# Mutants of a minibinder against a limonene-1,2-epoxide hydrolase domain protein

Target sequence: MTSQNPADLVRHFLTALARGDVDAALADVNDDIVYTNVSLPTVRGMRRFAPVMRKLNSPGIGFDVEFLSVAADGVVVLTERLDELRAGPLKIRFWVCGRFEVRDGQIVVWRDYFDFFDCTKGFARAVVGVVVPGLNRSFHGVG

Starting binder sequence: SNREIFRELVELFAMMLALYRESGGSVLKEMEDLVVEFGRFEGLSEEDIQAWLESEEFAGIDYAGDPLLVAEALVRLLNEASGGWFN

Computed backbone of the complex, before any changes:
Amino acid sequence: MTSQNPADLVRHFLTALARGDVDAALADVNDDIVYTNVSLPTVRGMRRFAPVMRKLNSPGIGFDVEFLSVAADGVVVLTERLDELRAGPLKIRFWVCGRFEVRDGQIVVWRDYFDFFDCTKGFARAVVGVVVPGLNRSFHGVG
Amino acid sequence: SNREIFRELVELFAMMLALYRESGGSVLKEMEDLVVEFGRFEGLSEEDIQAWLESEEFAGIDYAGDPLLVAEALVRLLNEASGGWFN
């Protein structure tokens, strides 16, 4: 049963992206989507949003998500996640808090908050994790 | 292409490294701590960990220099360790 719960829609959306099903993910998104990674310029509208999401289907590129907390307040969904972006052997994992607005069964706002300094440390960790093998195996098992 | 991904990563991480250093962060310290942590996890001896930290591959990088060159050197370490995926 497809849930009308905004939190379930957001989980469905991010899970579809993680499995590489960008068409399924985009079906959950409103044409007037407002997508922001804080400190970076806002992407507005499906025409500019869809190509960004489709890069996740590019050869050697991947995304994964682990939900730590998900809460809804009306149309607003707040998530705390551990996201992973992959580019070949590079796996960068970072903590992110995201705010979504869901209206008429579609995502109209997606705003992610993450710390650039944590991303810098994540880059260093990603490099060392390839250079000194084995740490990548344990990273996913440590909460 | 894989080479385009390499270049994009270098540019992105150069910007991030520059911001980190401007805030007082030390890329060298971060890398050193991680090598010790990961090396111990992998069961490497303290002598092997120290030898690598003193190696040309690691210690030859000018961590205080141009962030673009630092980022390139770090992605090159990754590339070599991964069998040249970005080549």
């Amino acid at each position: 049963m497809t849930s009308q719960n905004p939190a379930d829609l957001v989980r469905h959306f991010l899970t579809a992206l993680a499995r590489g099903d960008v068409d399924a993910a985009l079906a959950d998104v409103n044409d007037d989507i407002v997508y922001t990674n804080v400190s970076l310029p806002t992407v507005r509208g499906m025409r500019r949003f869809a190509p960004v999401m489709r890069k996740l289907n590019s050869p050697g590129i991947g995304f994964d998500v682990e939900f730590l907390s998900v809460a809804a307040d009306g149309v607003v969904v707040l998530t705390e996640r551990l996201d992973e972006l992959r580019a070949g052997p590079l796996k960068i994992r970072f903590w992110v808090c995201g705010r979504f607005e869901v209206r008429d069964g579609q995502i109209v706002v997606w705003r992610d908050y993450f710390d650039f300094f944590d991303c810098t440390k994540g880059f260093a960790r990603a490099v060392v994790g390839v250079v000194v093998p084995g740490l990548n195996r344990s990273f996913h098992g440590v909460g | 292409s894989n080479r385009e991904i390499f270049r994009e990563l270098v540019e992105l991480f150069a910007m991030m490294l520059a911001l980190y250093r401007e805030s007082g962060g030390s890329v060298l310290k971060e890398m050193e701590d991680l090598v010790v942590e990961f090396g111990r996890f992998e069961g490497l001896s303290e002598e092997d960990i120290q030898a690598w930290l003193e190696s040309e591959e690691f210690a030859g990088i000018d961590y205080a220099g141009d962030p673009l060159l630092v980022a390139e050197a770090l992605v090159r370490l990754l590339n070599e360790a991964s069998g040249g995926w970005f080549n």

The target was a limonene-1,2-epoxide hydrolase domain-containing protein from Mycobacteriales. Its site comprised a largely hydrophobic helical stretch from Phe116 to Val131, punctuated by Lys121 and Arg125, and a neighbouring patch around Pro89 and Leu90. The 87-residue binder met it mainly through helices 1, 2 and 5 and its terminal loop. All structures and changes in binding were computed, and none was measured in the lab.

## F13I and E42V

The F13I/E42V mutant's predicted affinity was far lower than that of the starting design. Binder Phe13 in helix 1 had rested against target Leu90, Ile92 and Phe123, and Glu42 in helix 2 against target Val132 and Pro133. The mutant could not be placed reliably, and the two mutations' effects could not be separated.

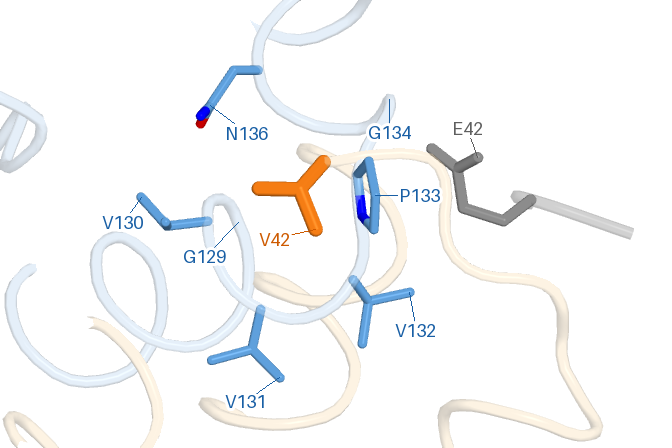
E42V laid onto the earlier pose, with the old side chain gray, the new one orange and target residues, including Val132 and Pro133, blue. Here and below, any dashes link polar atoms that lie close in one sampled model; the discussion ignores those that don't recur across predictions.

## V35F, F41Q and W85V

Due to V35F, F41Q and W85V, the modelled interaction was severely undermined. Binder Phe35 reached beyond target Val128 to Val132 and Leu135, while position 41 made no lasting contact in either form. In the terminal loop, Val85 kept only Pro89 of the target patch that tryptophan had covered, releasing Gly60, Ala87 and Gly88. That lost coverage may have contributed.

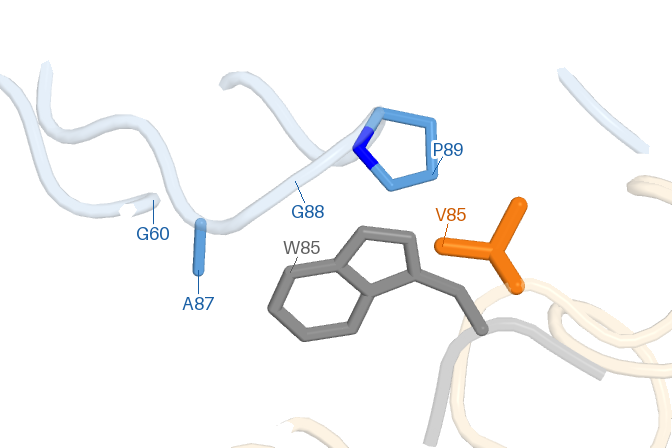
W85V beside target Gly60, Ala87, Gly88 and Pro89.

## V75Y

When V75Y was introduced, predicted binding weakened sharply. Val75 in binder helix 5 had touched target Phe123, and the mutant had no dependable pose. Tyrosine was plausibly too large for the space.

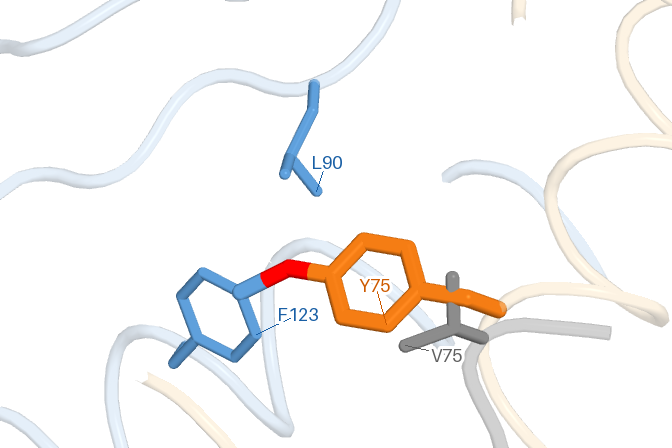
V75Y near target Leu90 and Phe123.

## L19N and E30M

Under L19N and E30M, the computed interface became stronger, and this mutant became the running best. Binder Asn19 gave up leucine's contact with target Phe116, while Met30 in helix 2 kept target Lys121 and added Ala124. A flexible nonpolar chain may suit that surface, although neither mutation was tested alone.

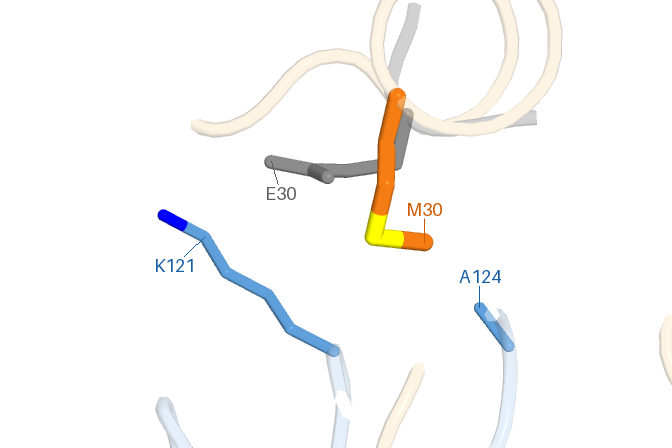
E30M beside target Lys121 and Ala124.

## L12I, W52F and S82L

The L12I/W52F/S82L mutant's predicted affinity fell far below that of the running best. Binder Ile12 only grazed target Phe123, where leucine had packed. In helix 3, Phe52 kept target Val131 but lost Leu135 and Phe139. These losses may have outweighed binder Leu82's added contact with target Val130.

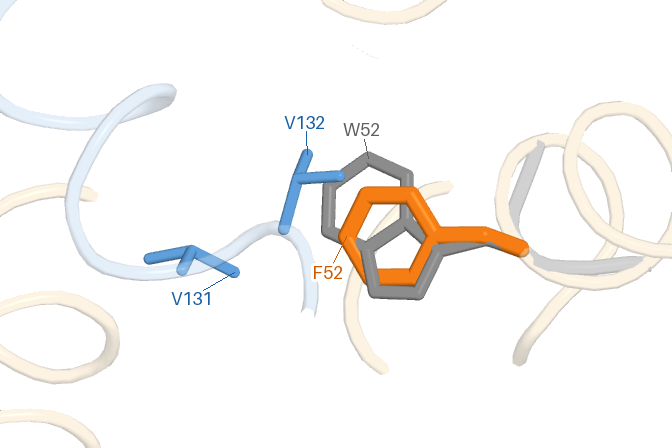
W52F near target Val131 and Val132, with the old binder laid onto the new pose.

## M31F

M31F left the modelled interaction essentially undisturbed and was not kept. In binder helix 2, methionine had touched target Val128, and phenylalanine also reached Ala124 and Val127. The wider contact brought no evident benefit.

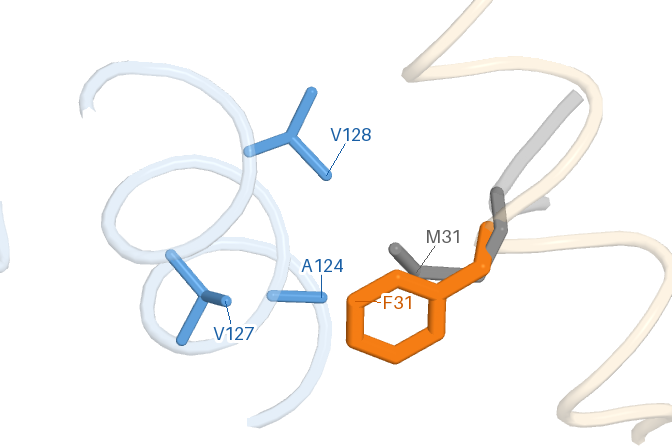
M31F beside target Ala124, Val127 and Val128.

## F13W

With F13W in the binder, binding was predicted to weaken greatly. Phe13 had lain against target Phe123 and Ala124, whereas tryptophan kept Phe123 and traded Ala124 for Thr120. The larger ring may have fitted poorly, though this modest shift hardly explains so large a loss.

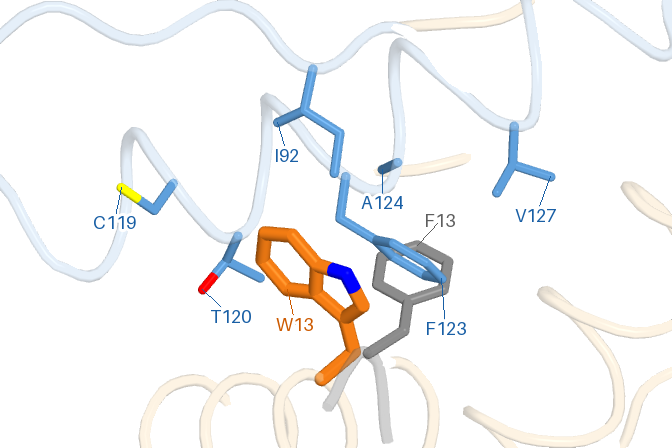
F13W among target residues including Thr120, Phe123 and Ala124.

## Y20D and L78F

Under Y20D and L78F, the computed interface became much weaker, and no reliable pose emerged. Binder Tyr20 had covered target Phe117, Thr120 and Lys121, while binder Leu78 had sat among target Leu90, Val127 and Val130. Replacing an aromatic ring with a charge, crowding position 78, or both could have been responsible.

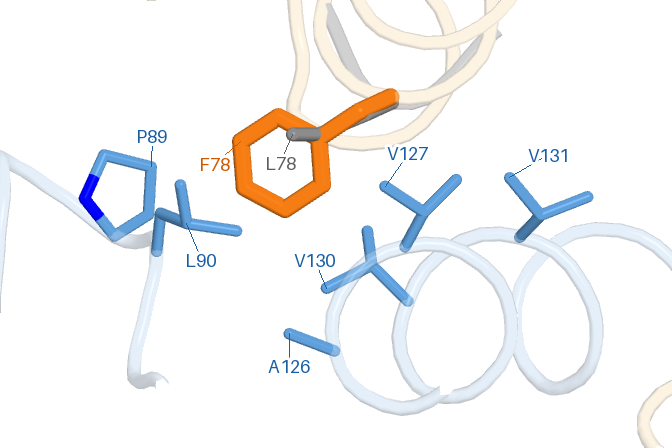
L78F near target Pro89, Leu90, Val127 and Val130.

## L17V and L77E

Compared with the running best, the L17V/L77E mutant had far lower predicted affinity. Binder position 17 lost a marginal contact with target Thr120, and position 77 still just brushed target Val131. Binder Leu9 also left target Ala87. These small changes explain little, and the binder's own packing may have suffered.

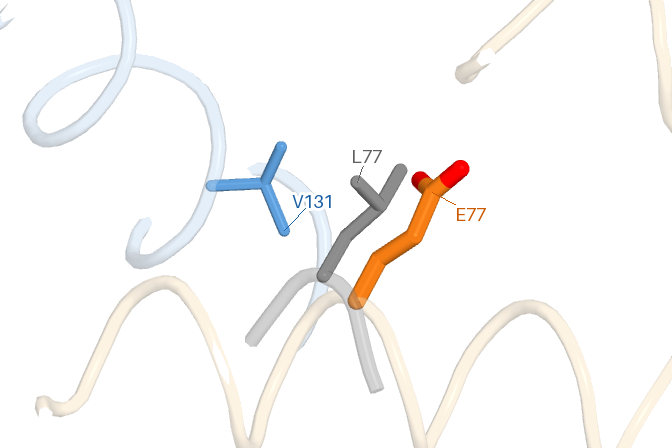
L77E near target Val131.

## M16K

Due to M16K, the modelled interaction was badly undermined, leaving no trustworthy pose. Met16 in binder helix 1 had nestled against target Cys119, Thr120 and Phe123. Lysine would probably bury an unpaired charge on this mostly nonpolar surface.

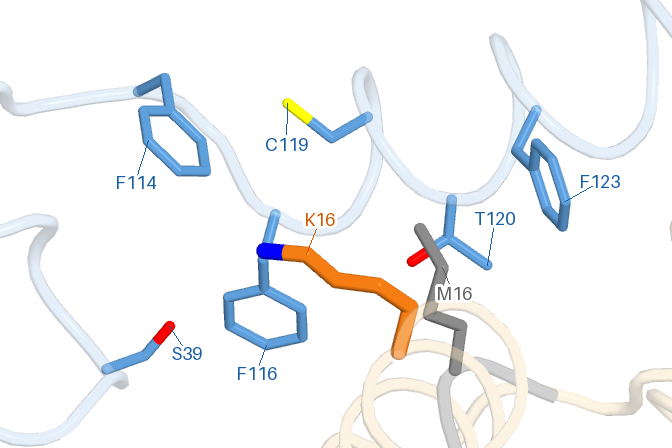
M16K among target residues including Cys119, Thr120 and Phe123.

## L77Y and F86V

Once L77Y and F86V were introduced, predicted binding dropped steeply. Binder Tyr77, like leucine, only skimmed target Val131, while the terminal Val86 lost phenylalanine's contact with target Pro89. Aromatic rings pack well against proline, so that loss may have mattered, but contacts around target Leu135 shifted too.

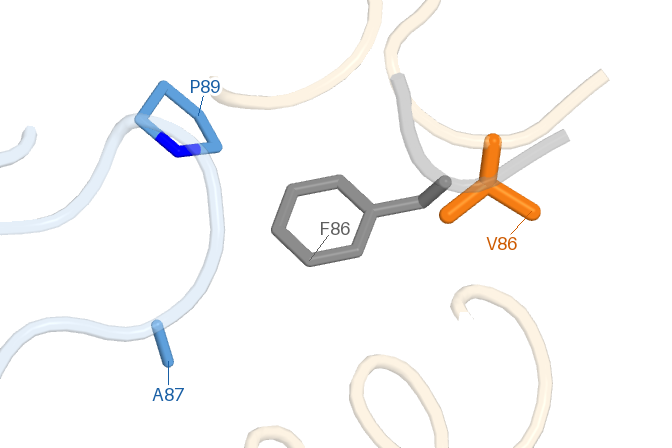
F86V near target Ala87 and Pro89.

## L78V

Under L78V, the computed interface became much stronger, and the mutation joined L19N and E30M in the running best. Val78 in binder helix 5 retained target Leu90, Val127 and Val130 and added Pro89. The shorter hydrophobic side chain may have let the helix settle more snugly.

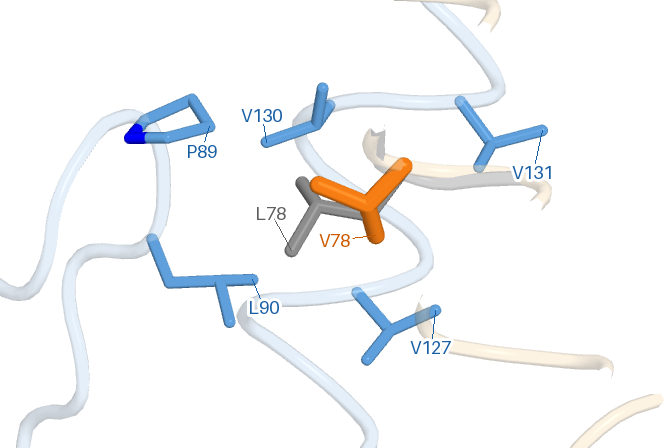
L78V among target Pro89, Leu90, Val127, Val130 and Val131.

## F41A

The F41A mutant's predicted affinity seemed about the same as that of the running best, which stayed unchanged. Neither side chain at this binder helix 2 position held a steady target contact. A salt bridge appeared between binder Glu37 and target Arg125, without clear benefit.

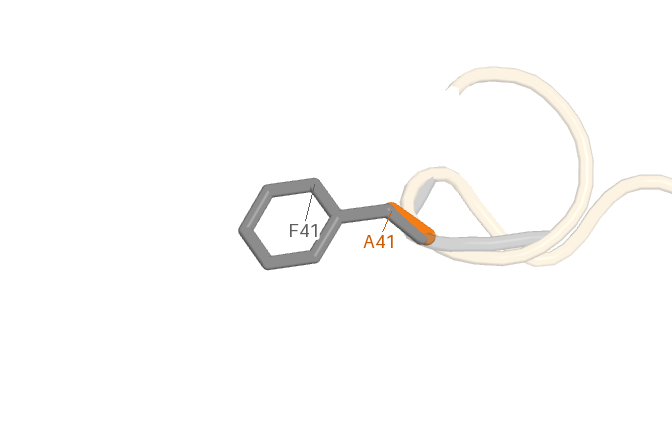
F41A, with no target residue close enough to be drawn.

## I5L, F38D and F41A

Due to I5L, F38D and F41A, the modelled interaction was reinforced, and all three were carried forward. Binder Leu5 kept target Ile61 and exchanged Gly60 for Ala87. Binder Asp38 gave up phenylalanine's contacts with target Val128, Gly129 and Val132 but formed a salt bridge with Arg125, while binder Ala41 grazed target Arg137. Since F41A alone had been neutral, the new charge pair, Leu5 or both probably supplied the gain.

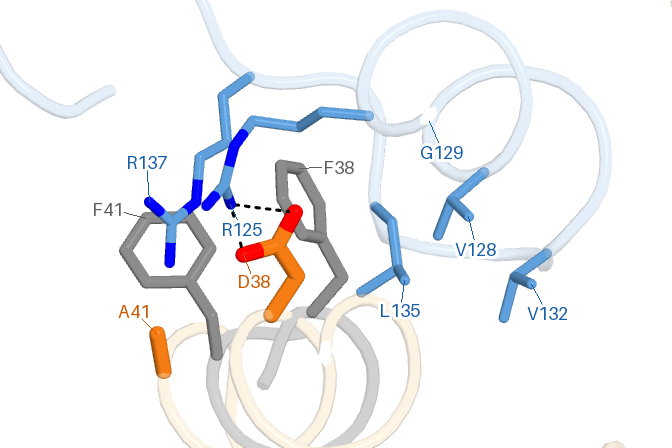
F38D and F41A with target residues including Arg125, Val128 and Arg137.

## E42D, L74F and V78E

When E42D, L74F and V78E were introduced, binding was expected to weaken greatly. Binder Asp42 lost glutamate's salt bridge to target Arg137 and its contact with Leu135, touching Ser138 instead. Binder position 74 stayed on target Val127. Binder Glu78 hydrogen-bonded to the backbone of target Leu90 but lost Val127. The broken salt bridge and a charge in a hydrophobic pocket were both plausible causes.

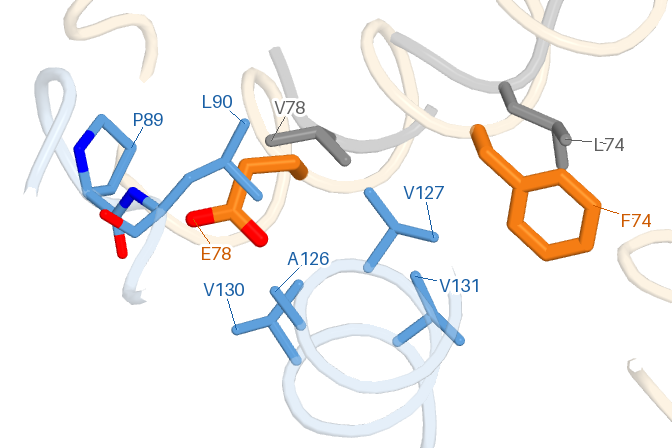
V78E and L74F near target Pro89, Leu90, Val127 and Val130.

## M15I

Under M15I, the computed interface became neither appreciably stronger nor weaker, and the running best stood. Neither methionine nor isoleucine at this binder helix 1 position engaged the target consistently.

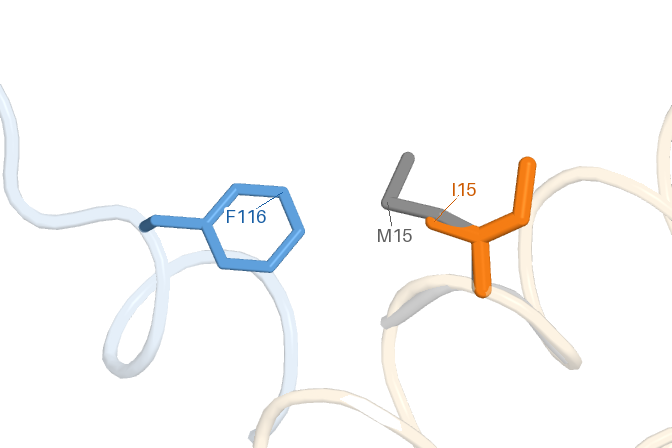
M15I near target Phe116.

## The design with I5L, L19N, E30M, F38D, F41A and L78V

The overall best carried these six mutations. Its interface was modelled with confidence, and its predicted binding was far better than that of the starting design.

Final binder sequence: SNRELFRELVELFAMMLANYRESGGSVLKMMEDLVVEDGRAEGLSEEDIQAWLESEEFAGIDYAGDPLLVAEALVRLVNEASGGWFN

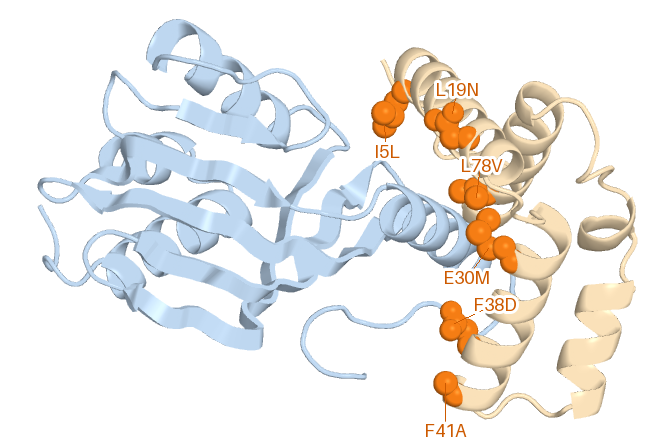
The final complex, with the target pale blue, the binder pale orange and the side chains that differ from the start as orange spheres.

## What the predictions favored

The predictions favored a closely fitted hydrophobic centre. Binder Phe13 and Met16 lay against target Phe123, and a compact Val78, the only mutation to improve predicted binding on its own, sat between target Pro89, Leu90, Val127 and Val130. Binder aromatics surrounded this centre: Tyr20 on target Phe117, Trp52 on target Val131, and Trp85 and Phe86 on target Pro89. They appeared worth keeping, though each was changed only alongside other mutations.

Along binder helix 2, the favored design placed nonpolar Met30 by target Ala124, acidic Glu37 and Asp38 opposite target Arg125, and Glu42 within reach of target Arg137. These preferences rested on contacts and combined mutants. Binder positions 15, 31 and 41 tolerated the single substitutions tried.

The clearest things to avoid in the binder were larger rings at positions 13 and 75 and a positive charge at 16. Combined mutants also argued, less directly, against bulk or charge at 78.